Biochemist: The starting design is a nanobody against an AAA family ATPase from Bacillaceae.

The target sequence: MDNRVNIYLISGPCGVGKSTVSKEVARMIERSVLIEGDLLNEMIVRDSELSWEERLEINWNNILSLTKNFVQYDYHVVIDYVVETEIEWFIQQLSDLNVQIKYVVLRADVAKLNERLVKRGDPHLIDRSLFLLNQFESSSLHRHYLIDASDREPYEVAEEIVLTT

The starting nanobody: DVQLVESGGGLVQAGGSLRLSCAASGFTFSGLFMYWGRQAPGKGREWVSGIYDDGSTTYYASSVKGRFTISRDNAKNTLYLQMNNLKPEDTALYYCATLVPPPGQPLVIRLYWGQGTQVTVSS

The two are predicted to dock like this:
Amino acid sequence: MDNRVNIYLISGPCGVGKSTVSKEVARMIERSVLIEGDLLNEMIVRDSELSWEERLEINWNNILSLTKNFVQYDYHVVIDYVVETEIEWFIQQLSDLNVQIKYVVLRADVAKLNERLVKRGDPHLIDRSLFLLNQFESSSLHRHYLIDASDREPYEVAEEIVLTT
Amino acid sequence: DVQLVESGGGLVQAGGSLRLSCAASGFTFSGLFMYWGRQAPGKGREWVSGIYDDGSTTYYASSVKGRFTISRDNAKNTLYLQMNNLKPEDTALYYCATLVPPPGQPLVIRLYWGQGTQVTVSS
């Protein structure tokens, strides 16, 4: 019986269903919290001099701080956020805690991402979504953690995430 | 079993150079991102430099950029760190590391790191 706190870090390109899958994962886990990284990023209401790099740094530190806090109270943590180069730093910052970290990168076929983004009213995100998809599928850092979400219901994807050891 | 064995540390005067090596076994070295970290006395672990599996992209902490060069030889399963213009503040235990899922746990991401090699820079 694993008595460690589990942290689920769920990444993927825009339009892949990351938010919906993350919510389903959290609902399946007793004593869980969901950290929605994009919502945390919106806490900075106004700073005209803030660079993208600085904003990303602040937001990742906020995610880390919240994660550590909830782990201290024995909550399992589900994190919904795009992960590019931050995974090594994030894992290193948690290395002294008694936690198990699961990393998941959702992917879907190009046609599916395109369709979902158009229907959602976000066609301007297609290029970034496809860029991220290519990066995730080709990167030695991410490609080992891919889970296909092309033609599956969100709860089916979430079940795989929760039940895969 | 993942094994990471560092070597090449030692005592060196400020302004000097050292080349660290990390011999890797127990995993497919050529398929994984690798990095160097260090731990100075009384301080936490600090990320130093990282390199993609094919050597195409490298990253450096600001404190070492321009002075340190990371490289790898996938045929020899060896990671390197060339350290030039060393400063007393570079004194630390240097370790190589990678992120590999444990056997039978494909979604688990875990940090593996070696015992380290000591670098001491005298003024």

How does it sit?

Structural biologist: Every structure and binding effect here is computed, not measured. Numbering runs sequentially along each chain, with no antibody scheme, and residues are the nanobody's unless I call them the target's.

CDR3 lies along a target strand, where L107 and I109 form backbone hydrogen bonds with target Y103 and I101 and settle among largely hydrophobic side chains. In CDR1, F33 and Y35 rest against target E88, on a helix. In CDR2, D53 reaches target S140 and R143, while the framework meets target Q92 and S95.

Biochemist: Take D to N at position 53 with Q to E at position 105. D53 hydrogen-bonds and packs with target S140 and forms a salt bridge with target R143; Q105 leans on target T165. Does the pair improve binding?

Structural biologist: No, it makes predicted binding worse. N53 retains only the hydrogen bond, and E105 still touches target T165. Losing the charge opposite target R143 is a plausible cause, though the two mutations cannot be separated.

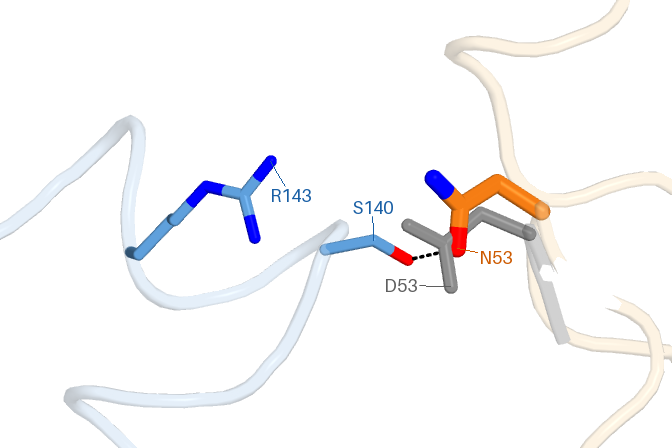
D to N at position 53 beside target S140 and R143, with the old side chain gray, the new orange and target residues blue. Only one of the repeated predictions is pictured each time, with dashes for its possible hydrogen bonds; a bond that most other predictions lack is treated as absent in the text.

Biochemist: L107 nestles against target K102, V104, I147 and T164. Sort L to R at position 107: stronger binder, weaker binder or no change.

Structural biologist: A much weaker binder, by prediction. The mutant has no reliable placement on the target. Probably a long, charged side chain cannot replace leucine in that largely nonpolar patch.

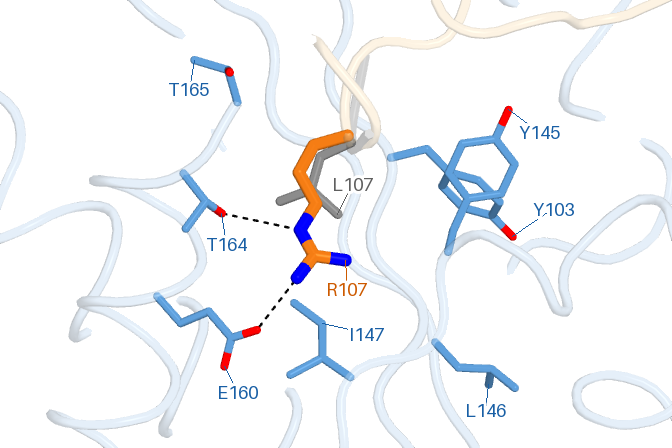
L to R at position 107, with target residues including Y103, I147 and T164.

Biochemist: P101 in CDR3 only grazes target Y145. Is P to F at position 101 a gain or a loss?

Structural biologist: Seemingly a wash in the predictions, so the start remains the incumbent. F101 brushes target H144 and Y145, and V108 picks up target K102. The ring apparently buries too little surface to matter.

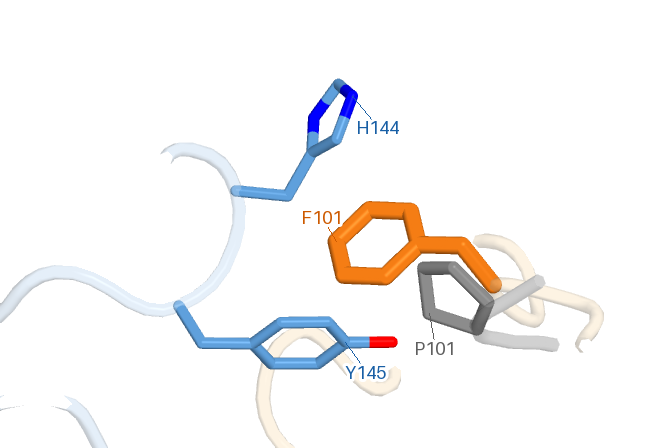
P to F at position 101, near target H144 and Y145.

Biochemist: Next is Q to G at position 105, where the glutamine lies against target T165. Is this mutant worse at binding than the incumbent?

Structural biologist: Yes, it is predicted to be worse. Its position is too uncertain to read contacts from. Glycine removes the side chain and adds flexibility, which may loosen CDR3.

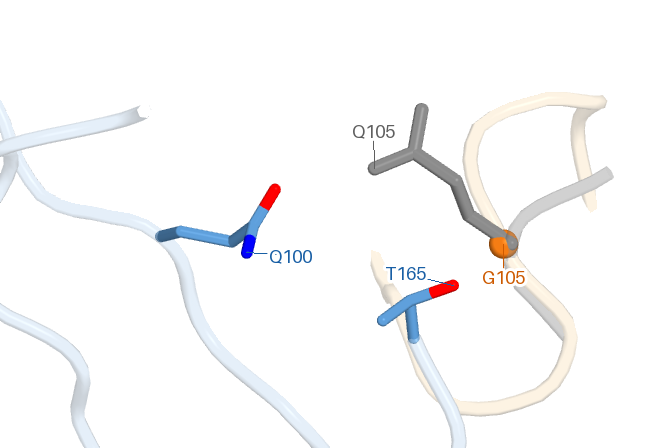
Q to G at position 105, with target Q100 and T165.

Biochemist: G31 in CDR1 skims target S140, R143 and H144, and V108 contacts target Q100. Is the interaction likely to be reinforced by G to N at position 31 plus V to A at position 108?

Structural biologist: No, it is expected to be badly undermined, and no dependable binding mode emerges. Valine favors an extended backbone, so alanine might unsettle the strand pairing on either side, but either mutation could be responsible.

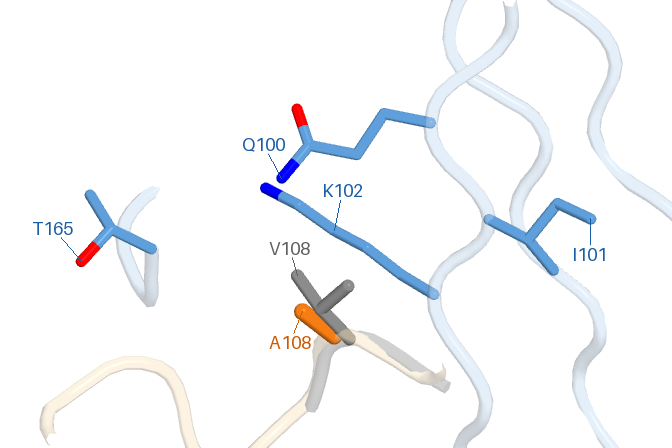
V to A at position 108, with target Q100, I101, K102 and T165.

Biochemist: F33 sits against target E88 and L141. Does F to R at position 33 improve binding?

Structural biologist: Yes, predicted binding improves greatly, and this becomes the incumbent. R33 keeps the contact with target L141, forms a salt bridge with target E88 and hydrogen-bonds to target S139 and S140. Y35 and framework W47 also gain hydrogen bonds to target E88, while Y95 loses one to target Q92. This patch seems to reward polar groups that phenylalanine cannot offer.

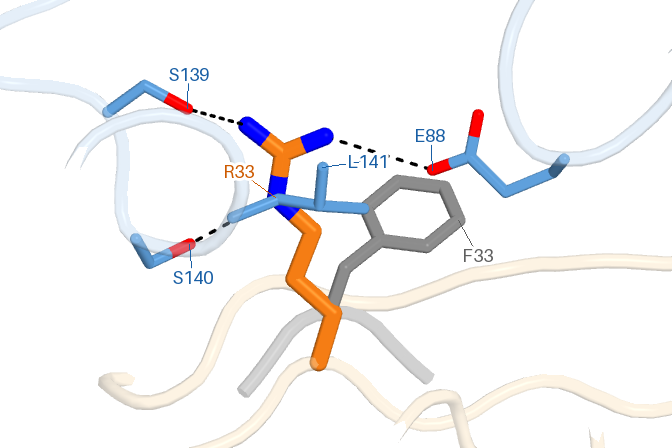
F to R at position 33, among target E88, S139, S140 and L141.

Biochemist: D53 still touches target S140 and pairs with target R143. Where does D to Y at position 53 fall: stronger, weaker or unchanged?

Structural biologist: Far weaker, as modelled. Y53 stays against target S140, but the salt bridge goes, as does the hydrogen bond from R33 to that serine. As with asparagine, the missing negative charge is the likely problem.

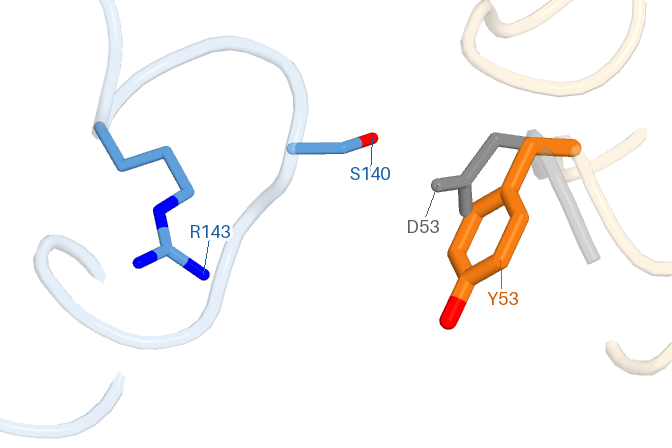
D to Y at position 53, beside target S140 and R143.

Biochemist: L32 in CDR1 hardly reaches target H144. In your view, is L to R at position 32 a gain or a loss?

Structural biologist: A predicted gain, so it joins R33 in the incumbent. R32 lies properly against target H144, although W47 loses its hydrogen bond to the backbone of target E88. Arginine's length and flat end may let it cover a histidine ring that leucine only approaches.

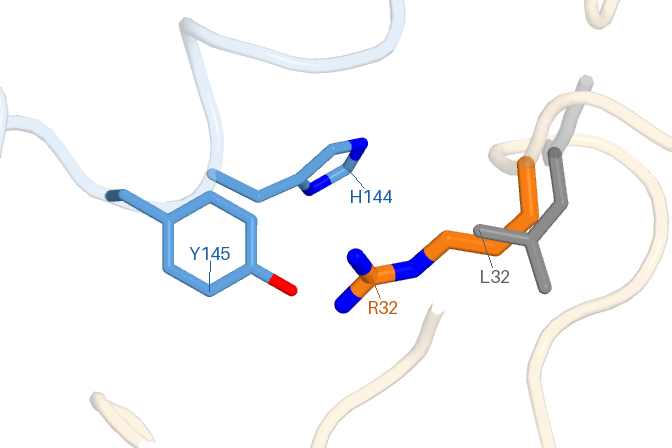
L to R at position 32, near target H144 and Y145.

Biochemist: Back to P101 and its faint contact with target Y145. Is the mutant with P to Y at position 101 worse than the incumbent?

Structural biologist: Yes, computed binding is worse. Y101 presses on target H144, while R32 loses its packing there and G31 its backbone hydrogen bond. The D53 salt bridge also disappears. Tyrosine seems to compete with CDR1 for the histidine, and new contacts from E46, W47 and L99 do not compensate.

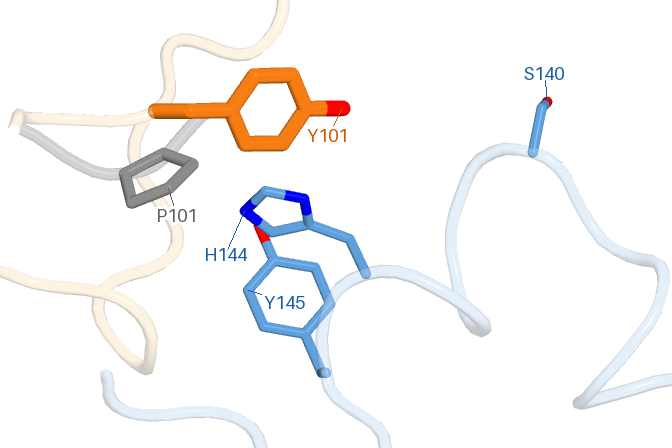
P to Y at position 101, with target S140, H144 and Y145.

Biochemist: R33 engages target E88, S139, S140 and L141. With R32 present, is the interaction likely to be reinforced by R to F at position 33?

Structural biologist: No, the prediction has it severely undermined. F33 touches target S140 and L141 and makes a backbone hydrogen bond to that serine, but arginine's polar side-chain contacts vanish, along with the hydrogen bond from Y35 to target E88. That again suggests a preference for polarity here.

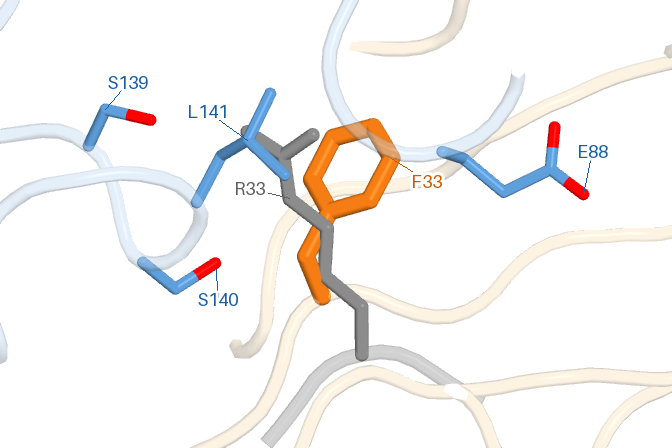
R to F at position 33, among target E88, S139, S140 and L141.

Biochemist: G31 has a backbone hydrogen bond to target H144, and L111 in CDR3 rests on target Q92. Does G to L at position 31 with L to D at position 111 improve binding?

Structural biologist: No, modelled binding is far worse, with no trustworthy placement. Aspartate may be unwelcome near the acidic target E88, or leucine may crowd CDR1; this mutant cannot tell us which.

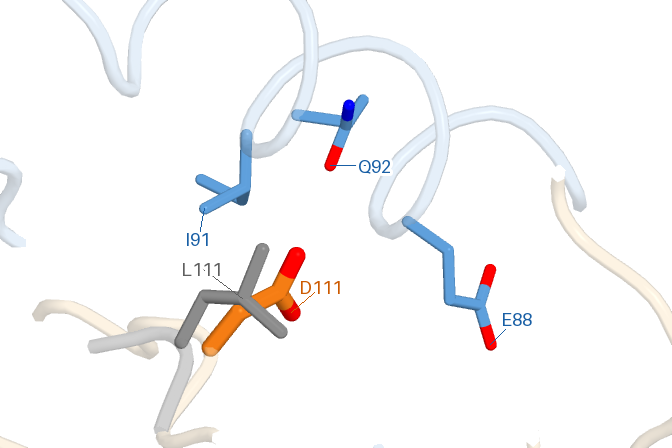
L to D at position 111, overlaid on the earlier design's pose, with target E88, I91 and Q92.

Biochemist: Now G to E at position 31 with R to S at position 33. G31 bonds to target H144, and R33 spans target E88 and S139 through L141. Stronger binder, weaker binder or no change?

Structural biologist: A stronger binder, by prediction, and both mutations enter the incumbent. E31 keeps the backbone bond, and S33 hydrogen-bonds to target S140. Y52 now meets target S139 and S140, and W47 hydrogen-bonds to target Q92. The salt bridge to target E88 is therefore dispensable in this setting. A small polar residue may let its neighbors approach, and glutamate may suit nearby target R143, but neither mutation can take the credit alone.

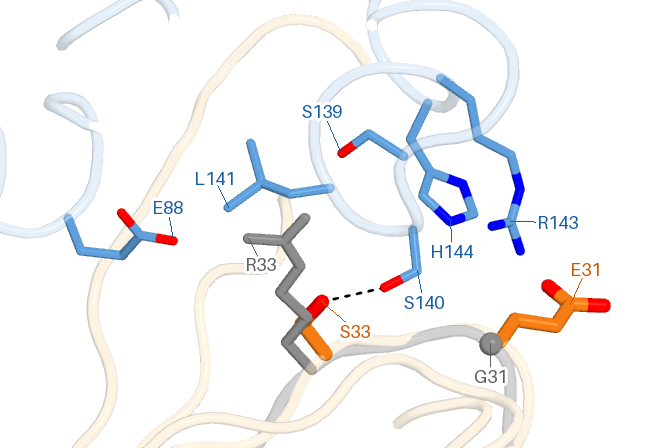
R to S at position 33 and G to E at position 31, with target residues including E88, S140, R143 and H144.

Biochemist: Y59 in CDR2 has no lasting target contact, and L111 touches target Q92. Is Y to F at position 59 with L to I at position 111 a gain or a loss?

Structural biologist: Seemingly neither, as computed, so the incumbent stays. I111 touches target I91 as well as Q92, but L99 loses target I91, Y52 loses target S140, and W47 switches hydrogen-bond partners. These conservative mutations appear merely to trade contacts.

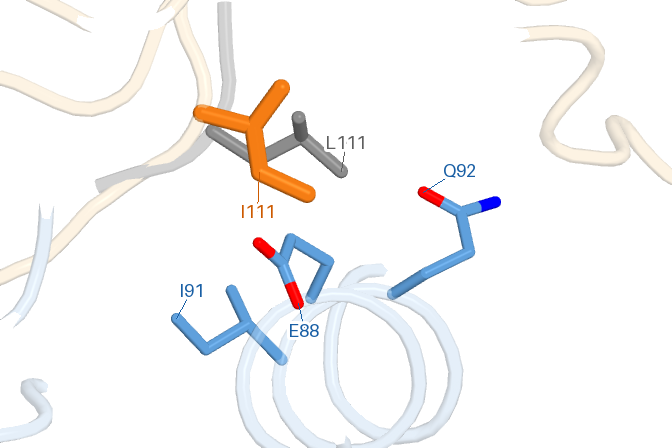
L to I at position 111, near target E88, I91 and Q92.

Biochemist: Y35 both packs against and hydrogen-bonds to target E88. Is Y to R at position 35 worse than the incumbent?

Structural biologist: Yes, far worse in predicted binding. R35 forms a salt bridge with target E88, yet R45 and W47 lose their hydrogen bonds to target Q92, and Y52 leaves target S139. The charge pair probably comes at the expense of the surrounding fit.

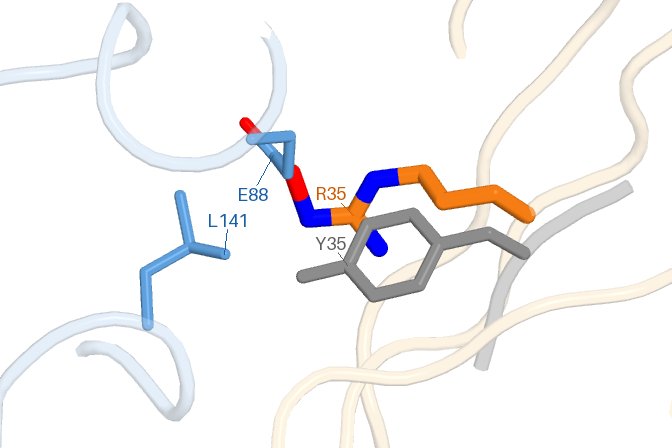
Y to R at position 35, with target E88 and L141.

Biochemist: With that same tyrosine on target E88, is the interaction likely to be reinforced by Y to H at position 35?

Structural biologist: No, it is expected to be greatly undermined. H35 touches target E88 without the hydrogen bond, and W47 lets go of target Q92, despite some new packing elsewhere. Both replacements suggest that tyrosine's particular reach and shape matter.

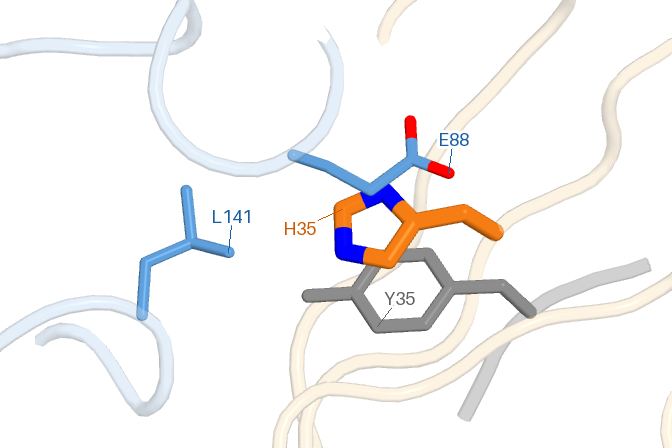
Y to H at position 35, with target E88 and L141.

Biochemist: R32 lies against target H144. Does R to T at position 32 improve binding?

Structural biologist: No, it makes computed binding much worse. T32 has no persistent target contact, though W113 gains one with target S95. Threonine is presumably too short to reach the histidine.

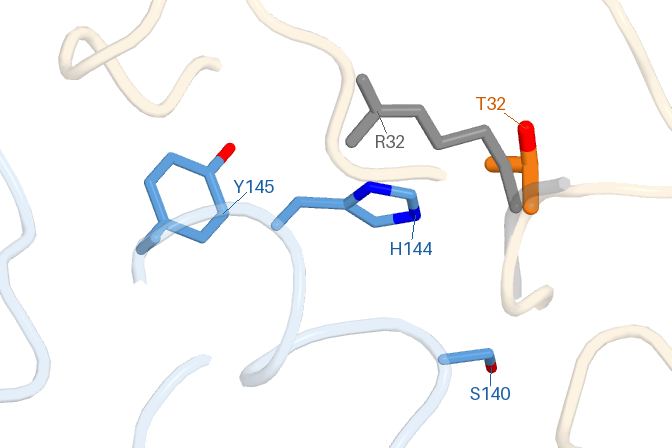
R to T at position 32, near target S140, H144 and Y145.

Biochemist: Y59 makes no consistent contact with the target. Sort Y to P at position 59: stronger, weaker or unchanged.

Structural biologist: Much weaker, by prediction. P59 also stays off the target, so its own contacts explain nothing. Y35, R45 and W47 lose hydrogen bonds to target E88 or Q92, although Y95 gains one. Proline may distort the nanobody's strand and shift the binding face.

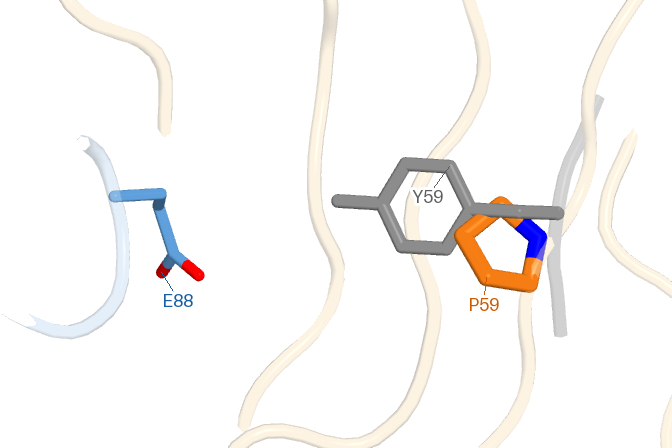
Y to P at position 59, with target E88.

Biochemist: Which design comes out best overall?

Structural biologist: The one carrying G to E at position 31, L to R at position 32 and F to S at position 33. Its predicted binding is far better than the start's, and its interface is modelled with confidence.

Its sequence: DVQLVESGGGLVQAGGSLRLSCAASGFTFSERSMYWGRQAPGKGREWVSGIYDDGSTTYYASSVKGRFTISRDNAKNTLYLQMNNLKPEDTALYYCATLVPPPGQPLVIRLYWGQGTQVTVSS

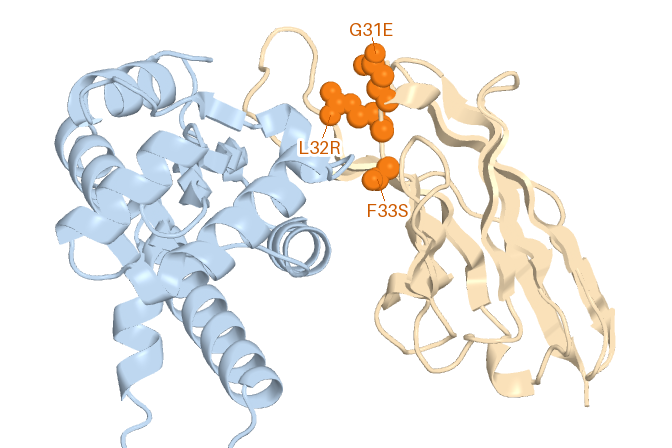
The whole final complex, with the target pale blue, the nanobody pale orange and side chains that differ from the start as orange spheres.

Biochemist: So what does this target want from a binder?

Structural biologist: The predictions favor a CDR3 paired with the target strand through hydrophobic L107 and I109, with Q105 and V108 retained and leucine or isoleucine at position 111. They favor aspartate at 53 opposite target R143, tyrosine at 35 on target E88, and a long arginine at 32 against target H144. Position 33 does best with a side chain that hydrogen-bonds to target S140: arginine, or serine alongside E31.

They disfavor arginine at 107, glycine at 105, phenylalanine at 33, a tyrosine at 101 that competes with CDR1, and proline at 59, even though that position lies off the interface. A new contact seems to pay only when the surrounding fit largely survives.